A lone tryptophan sat among the tyrosines of one helix in the target, a response regulator receiver domain protein from Microscilla. The starting design, a 90-residue minibinder, laid its three helices over this aromatic patch and its surroundings.

Target sequence: MATGEILLIEDNEDDVLLTKRALRKHHIKSKVVVACNGKEGLDYLLGKNGKQKLSPMLTLLDLNLPIMGGLDVLEALQRYEQPINCPIIVLTTSDNEEDIASCYRLGAHSYVQKPMDLTQFMELIRYLAIYWLALNKPYPVVEGGAPDI

Starting binder sequence: QKKKKKKKKKLEKKILKDLKKLFKKFEKAVKAKKENNSKEAYKAVYEAIRRFHNRFEYDVQKFIKESSGEDASSFVDKMFEIAKSMNSKQ

Backbone model:
């Protein structure tokens, strides 16, 4: 399918393992880089604090993270001088309408609620990989800010 | 019971049709960007893709959430075949 790196910003070890397993089952060759909190994820995206800057083909971002939450990661990216040319997909248990609106306002390309069912979760990951990686074209970057909701 | 299955099958067909439309909209947007240097025209095309894209993703999540593992897997297989078919033409 596609190659490159997938950044997974997720502190839940079970969700990390399920995500990696879903990708492997469908022969996604992309390397999965895991950040266990928002600060680490941001450092990868910006190339700061000893991290070599990643240019992932896809970033999966949970909102409920220790140290720096997912919304704070999105806010920090908005302030960054150069736009991140990577689809950012929020993948979280939250279905809060305010969180959804905030994520899109802050530049998220998609908001996806994690299903409770294991099989549904794995098929959701497979769908995301097929859709975002198979498009194989940059999602247009809107200069000057996040898309309106 | 029978009505529920029919409604779900209708949603599946809608999503697969919308996936094809989405690929075509994206191709059209890329072409329009090359043919139109107006910042407003690019923004309008992007916004149209975004709105359709958001509805499509909502429908996909709903279908998967309402499906057994087998039905979800079959559905995603169909999406893969469509994506593969559309990419091989261009």
């Amino acid at each position: 399918m596609a190659t490159g790196e997938i950044l997974l910003i997720e502190d839940n070890e079970d969700d990390v393992l399920l995500t990696k397993r879903a990708l492997r089952k469908h022969h996604i060759k992309s390397k999965v880089v895991v950040a266990c909190n928002g600060k680490e994820g941001l450092d990868y995206l910006l190339g700061k604090n000893g991290k070599q800057k990643l240019s992932p083909m896809l970033t999966l971002l949970d909102l409920n993270l220790p140290i720096m939450g997912g919304l704070d990661v999105l806010e920090a990216l908005q302030r960054y001088e150069q736009p991140i040319n990577c689809p950012i997909i929020v993948l979280t248990t939250s279905d809060n309408e305010e969180d959804i609106a905030s994520c899109y306002r802050l530049g998220a390309h998609s908001y996806v609620q994690k299903p409770m069912d294991l099989t549904q979760f794995m098929e959701l990951i497979r769908y995301l990989a097929i859709y975002w990686l198979a498009l194989n074209k940059p999602y247009p970057v809107v200069e000057g800010g996040a898309p309106d909701i | 019971q029978k009505k529920k299955k029919k409604k779900k099958k209708k949603l599946e067909k809608k999503i697969l049709k919308d996936l094809k439309k989405l690929f075509k909209k994206f191709e059209k947007a890329v072409k329009a960007k090359k043919e139109n240097n107006s910042k407003e025209a690019y923004k309008a095309v992007y916004e149209a893709i975004r709105r359709f894209h958001n509805r499509f993703e909502y429908d996909v999540q709903k279908f998967i959430k309402e499906s057994s593992g087998e039905d979800a897997s079959s559905f995603v297989d169909k999406m893969f075949e469509i994506a593969k078919s559309m990419n091989s033409k261009q």

All structures and effects described here were computed, and remain plausible but untested predictions. Each design was built on the current lead, initially the starting binder, and its mutations were kept only if it took over. Mutated positions belong to the binder, and residues numbered above 90 to the target.

## Design 1

In the presence of F to I at position 26, predicted binding appeared diminished. F26, on helix 1, had only grazed P138 and P140, whereas isoleucine packed against L135 and Y139. These added contacts did not explain the decline.

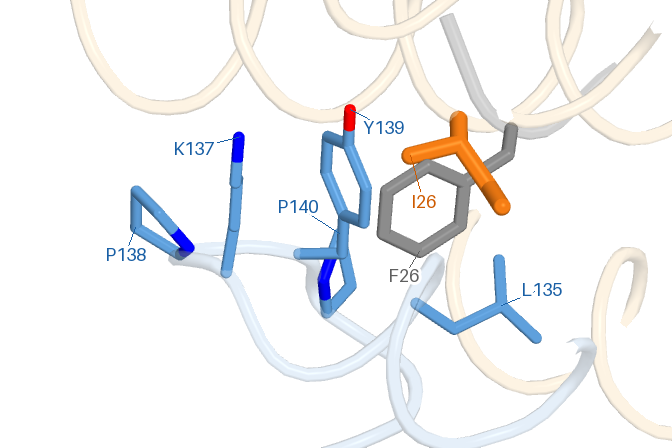
F to I at position 26 near L135 and Y139, with the old side chain gray, the new one orange and target residues blue. Here and below, any dashes link polar atoms that lie close in one sampled model; the text counts only contacts that most of the models share.

## Design 2

The model suggested that H to Y at position 53 left affinity far lower. H53, on helix 2, had hydrogen-bonded to Y131 and nestled against it and W132. The variant could not be placed reliably, perhaps because the larger ring did not fit there.

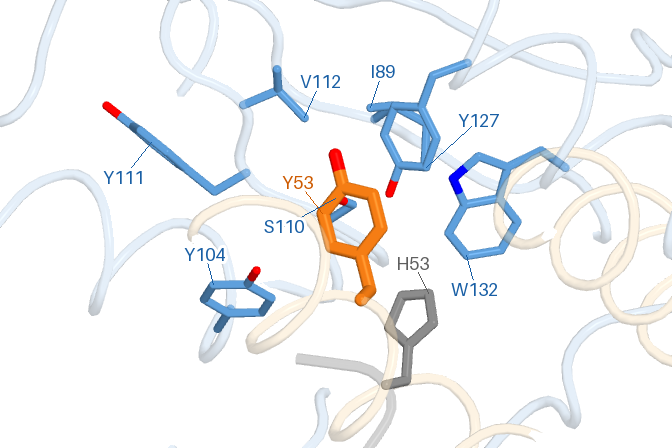
H to Y at position 53, overlaid on the earlier pose near Y127 and W132.

## Design 3

In the variant with K to H at position 39, G to Y at 69 and F to L at 80, predicted recognition was much poorer. No dependable pose emerged. K39 and G69 had been marginal, while F80 had covered the target's M1 and I130; blame could not be apportioned.

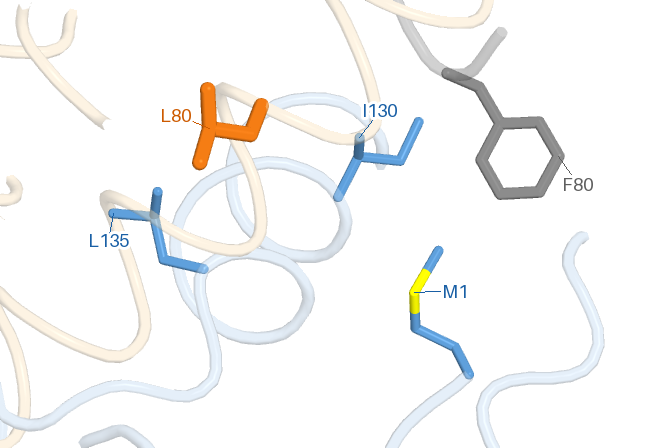
F to L at position 80, overlaid on the earlier pose near the target's M1 and I130.

## Design 4

With L to Y at position 19, modelled binding appeared weaker. Both side chains rested on Y131 from helix 1, so the aromatic ring found no new partner, and the contacts left the loss unexplained.

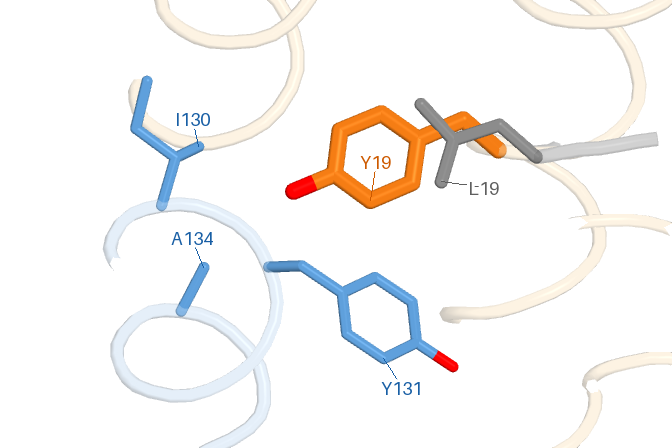
L to Y at position 19, beside I130, Y131 and A134.

## Design 5

The model suggested that Y to H at position 46, Q to R at 61 and S to T at 67 together cut affinity sharply. The pose became uncertain. Y46 had packed on Y139, Q61 had hydrogen-bonded to the strand backbone at Y111 and Q113, and the backbone of S67 had bonded to Q120. Any of these could have mattered.

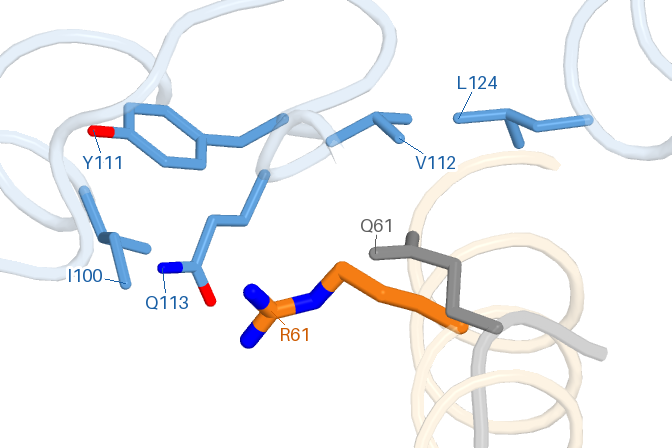
Q to R at position 61, near Y111, V112 and Q113.

## Design 6

In the V to D variant at position 30, predicted recognition was better. Valine had made no lasting contact from helix 1, but aspartate formed a salt bridge with K137. Pairing with this loop's positive charge probably supplied the gain. This became the current lead.

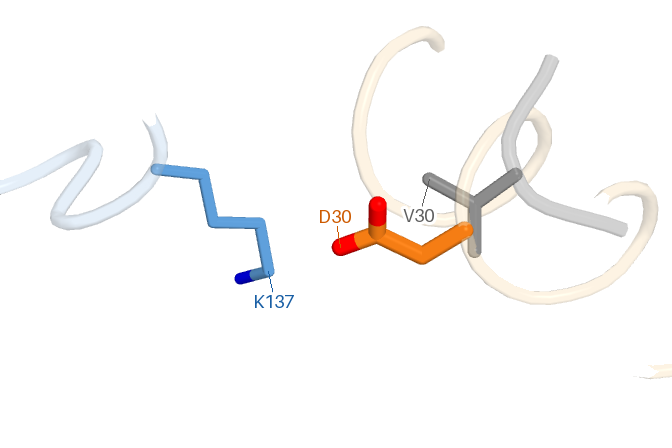
V to D at position 30, beside K137.

## Design 7

In the presence of H to N at position 53, N to R at 54 and N to K at 87, predicted binding appeared greatly diminished. N53 kept Y131 but lost W132 and Y139, suggesting that a small amide could not replace the ring. R54 found no stable partner, and K87 retained the bond to the A134 backbone. The binder shifted, shedding helix 1 contacts.

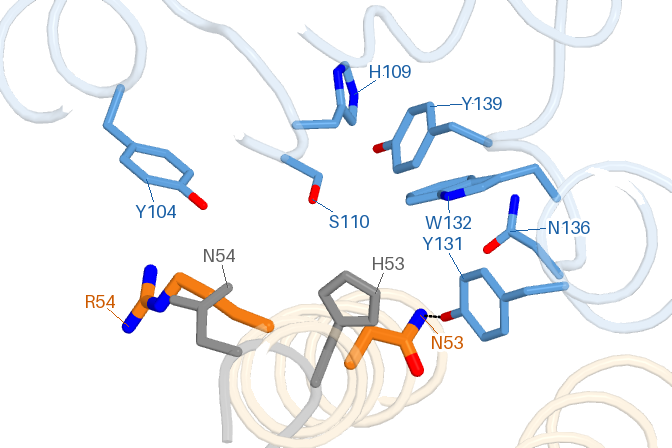
H to N at position 53 and N to R at 54, near Y104, Y131 and W132.

## Design 8

The model suggested that Q to F at position 61 left affinity far lower. No credible pose remained. Glutamine had rested on V112 while bonding to the backbone of Y111 and Q113. Phenylalanine adds bulk and cannot make such bonds, which probably suited this strand badly.

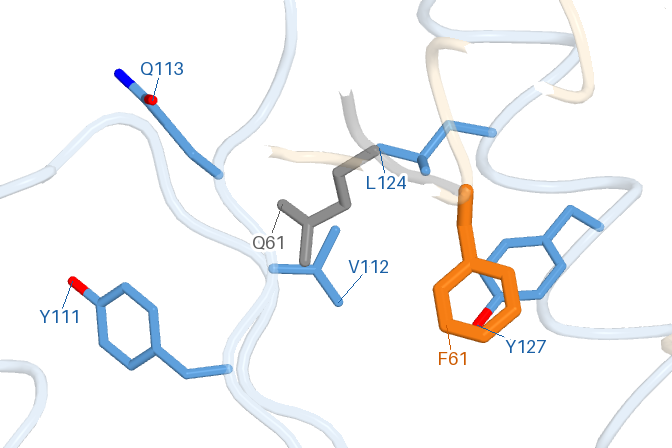
Q to F at position 61, overlaid on the earlier pose near Y111, V112 and Q113.

## Design 9

In the variant with K to E at position 39, E to S at 57 and K to F at 65, predicted recognition was much poorer. Its placement was unresolved. K39 had been idle, but E57 had hydrogen-bonded to S110, and K65 to Q113 and, through its backbone, Q120. Removing those polar side chains plausibly contributed.

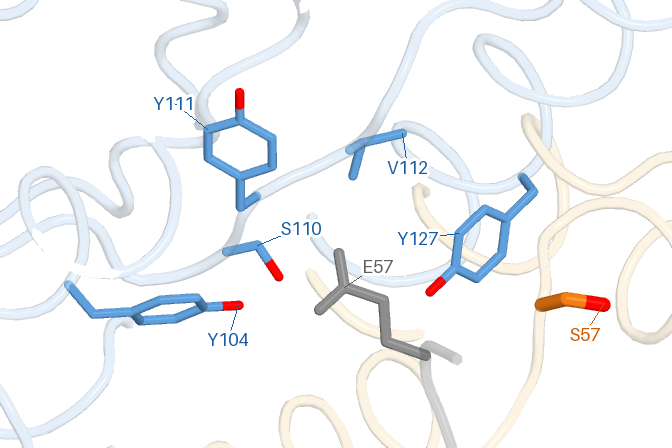
E to S at position 57, overlaid on the earlier pose near S110 and Y127.

## Design 10

With F to L at position 26, Y to M at 46 and N to Y at 87, modelled binding appeared reduced. L26 lost Y139, M46 lost P140, and Y87 traded a hydrogen bond to the A134 backbone for packing on A134 and K137. The pose moved, also separating the binder's F56 from Y127.

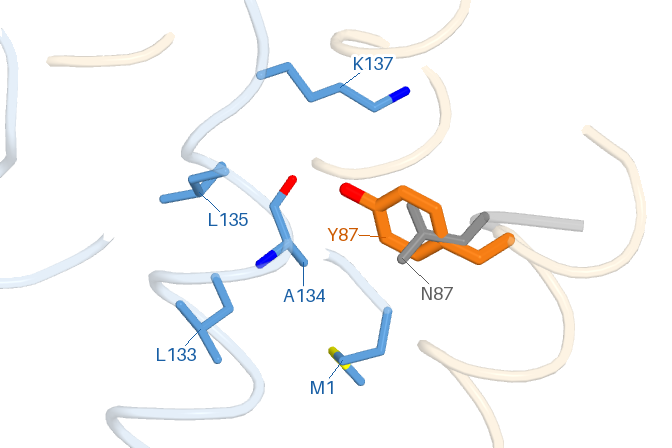
N to Y at position 87, beside A134 and K137.

## Design 11

The model suggested that A to L at position 32, N to R at 54 and A to V at 83 together raised affinity. Position 32 stayed out of contact, while R54 settled on Y104 and V83 on I130, firming up glancing contacts. In the shifted pose, the binder's F26 gained Y131 and N136, and its H53 switched hydrogen-bond partner from Y131 to Y127. R54 had also featured in design 7, so its own worth was unclear. All three mutations entered the current lead.

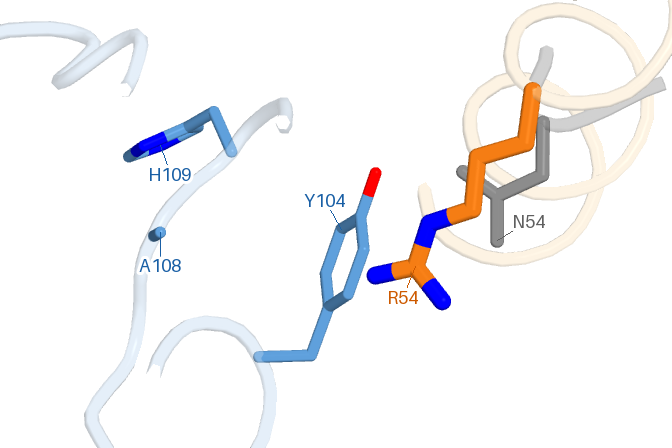
N to R at position 54, near Y104, A108 and H109.

## Design 12

In the E to F variant at position 57, predicted recognition was far poorer. Phenylalanine packed widely, reaching L128, Y131 and W132, but gave up glutamate's hydrogen bonds to S110 and Y127. The binder moved and its H53 lost the Y127 bond too. These hydroxyls seemed to need a polar partner with enough reach.

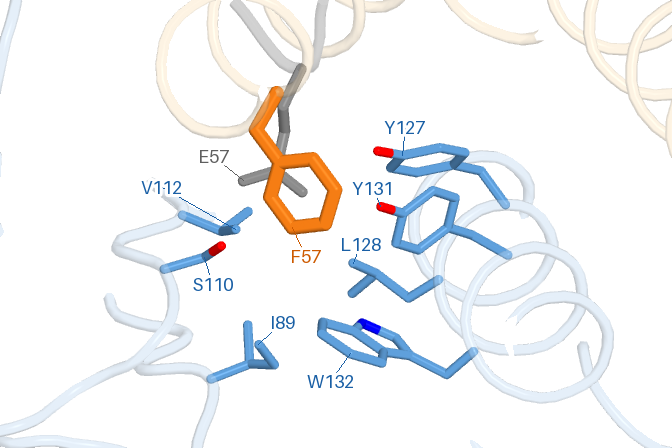
E to F at position 57, among S110, Y127, Y131 and W132.

## Design 13

In the presence of K to V at position 33, H to N at 53 and V to L at 76, predicted binding fell steeply. Position 33 lost only a faint contact, and L76 added Y127 and I130 to its packing. N53, however, again lost W132 and bonded to Y131 in a displaced pose, making it a likely but unproven culprit.

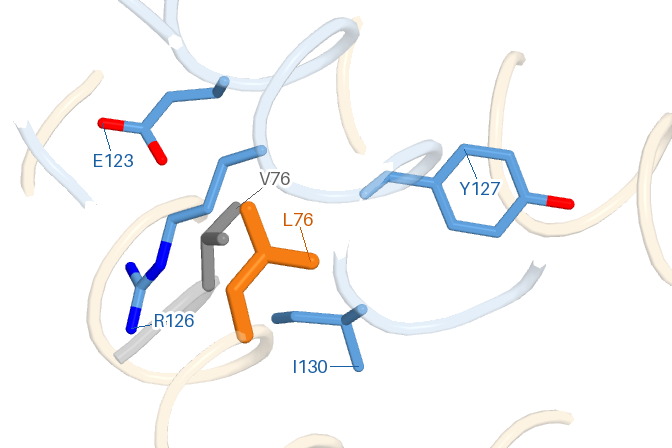
V to L at position 76, near E123, R126, Y127 and I130.

## Design 14

The model suggested that Y to K at position 58, Q to S at 61 and K to R at 65 left affinity lower. Position 58 stayed clear of the target, and R65 kept the backbone bond to Q120. Serine seemed too short to maintain glutamine's packing on V112. The pose also shifted, pulling the binder's F23 off L135.

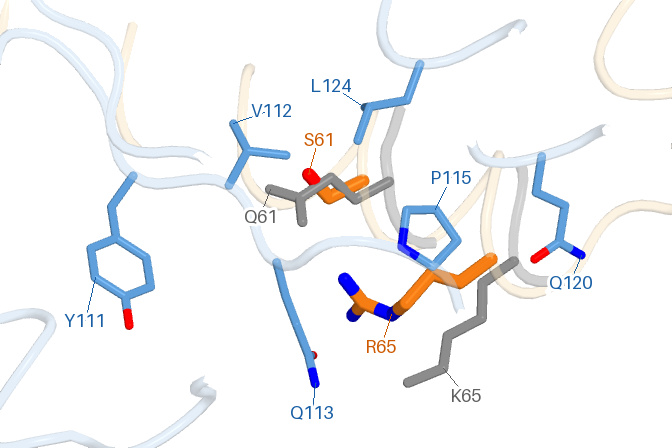
K to R at position 65 and Q to S at 61, near V112, Q113 and Q120.

## Design 15

In the variant with F to Y at position 23, Y to M at 42 and Q to K at 61, predicted recognition was much poorer. Y23 scarcely reached L135, and M42 let go of Y139. K61 kept V112 and bonded to the Y111 backbone, but this apparently could not offset the weakened aromatic packing and altered pose.

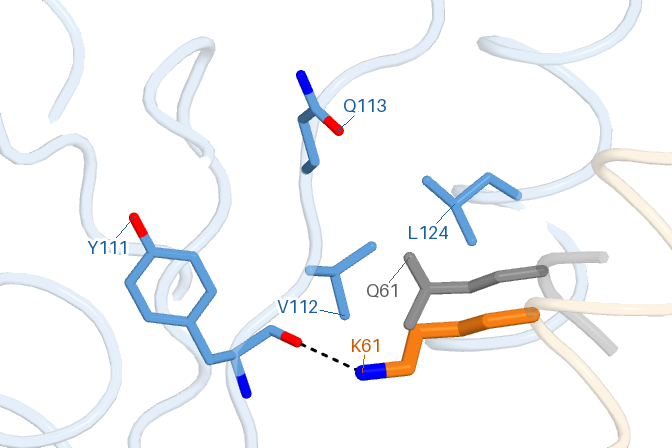
Q to K at position 61, beside Y111 and V112.

## Design 16

With A to L at position 29, K to D at 43 and V to T at 76, modelled binding appeared enhanced. Position 29 remained out of contact, while D43, replacing an idle lysine, hydrogen-bonded to Y139. Threonine, shaped like valine, preserved helix 3's packing on E123 and R126 and added hydrogen bonds to both. Either polar addition could have helped, and the trio joined the current lead.

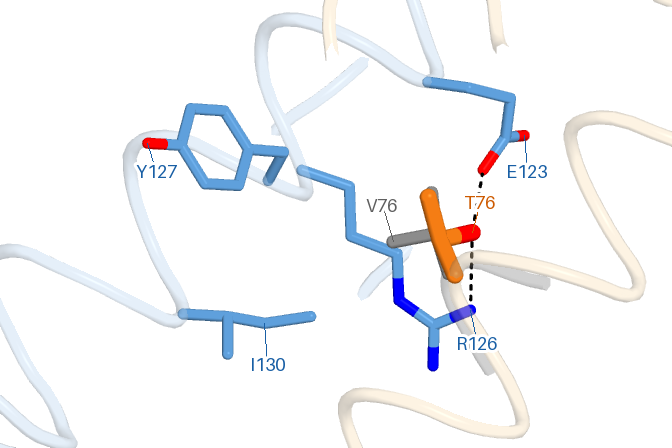
V to T at position 76, beside E123 and R126.

## Design 17

The model suggested that K to R at position 33, K to M at 39 and I to R at 64 left affinity far lower. No trustworthy pose was found. K33 had touched P140, and K39 had skimmed Y139. I64 had packed on Q120 and L124, where a long, charged side chain may have been hard to accommodate.

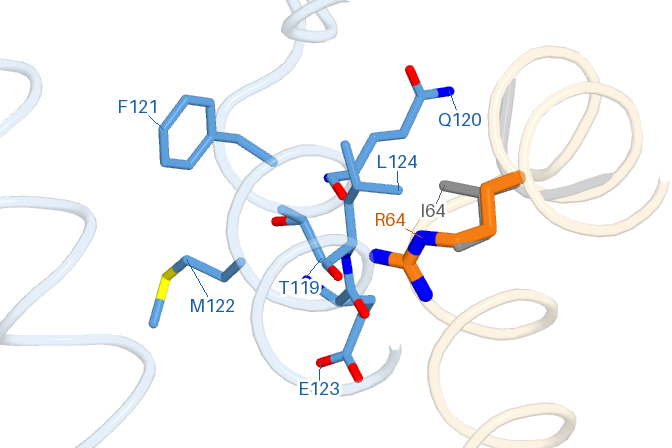
I to R at position 64, near Q120, E123 and L124.

## Design 18

In the variant with R to S at position 50, V to L at 60 and S to V at 73, predicted recognition was poorer. L60 and V73 kept their respective partners, Y127 and E123. Serine lost arginine's hold on H109 and the A108 backbone, a plausible cause, though the bond from the binder's D43 to Y139 also vanished.

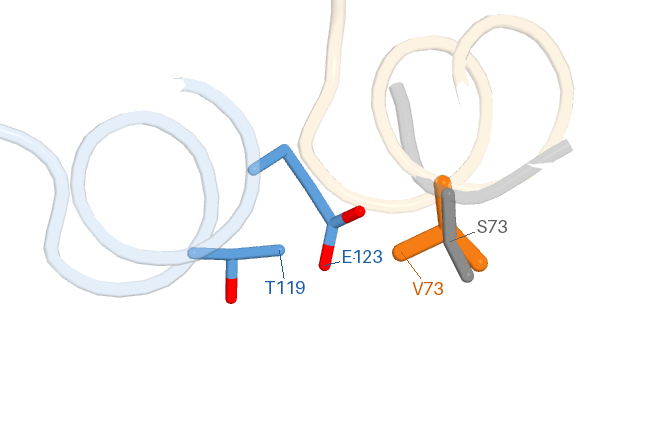
S to V at position 73, near T119 and E123.

## What the predictions favored

Design 16 was the best overall, combining the mutations of designs 6, 11 and 16. It had a confidently modelled interface and was predicted to bind far better than the start.

Final binder sequence: QKKKKKKKKKLEKKILKDLKKLFKKFEKLDKLKKENNSKEAYDAVYEAIRRFHRRFEYDVQKFIKESSGEDASSFTDKMFEIVKSMNSKQ

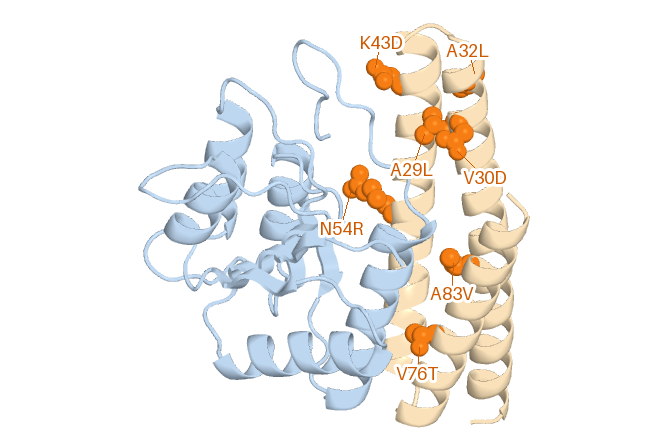
The final complex, with the target pale blue, the binder pale orange and side chains differing from the start as orange spheres.

The predictions favored a polar center on binder helix 2: histidine at 53 against Y131 and W132, glutamate at 57 for S110 and Y127, and glutamine at 61 along the strand. Every design altering these fared worse, and large aromatic replacements did so on their own.

Around that center, the favored binder kept nonpolar packing from L19, F23 and F26 on L135, tyrosines 42 and 46 on Y139, I64 on L124, and F80 and V83 on I130. At the rim, aspartate at 30 facing K137 was the only gain isolated to one mutation. D43, R54, T76 and V83 arrived in favorable groups, while R50 and N87 supplied bonds to the target backbone. The predictions argued against trading central hydrogen bonds for bulk or stripping the surrounding aromatics, even when new contacts appeared in exchange.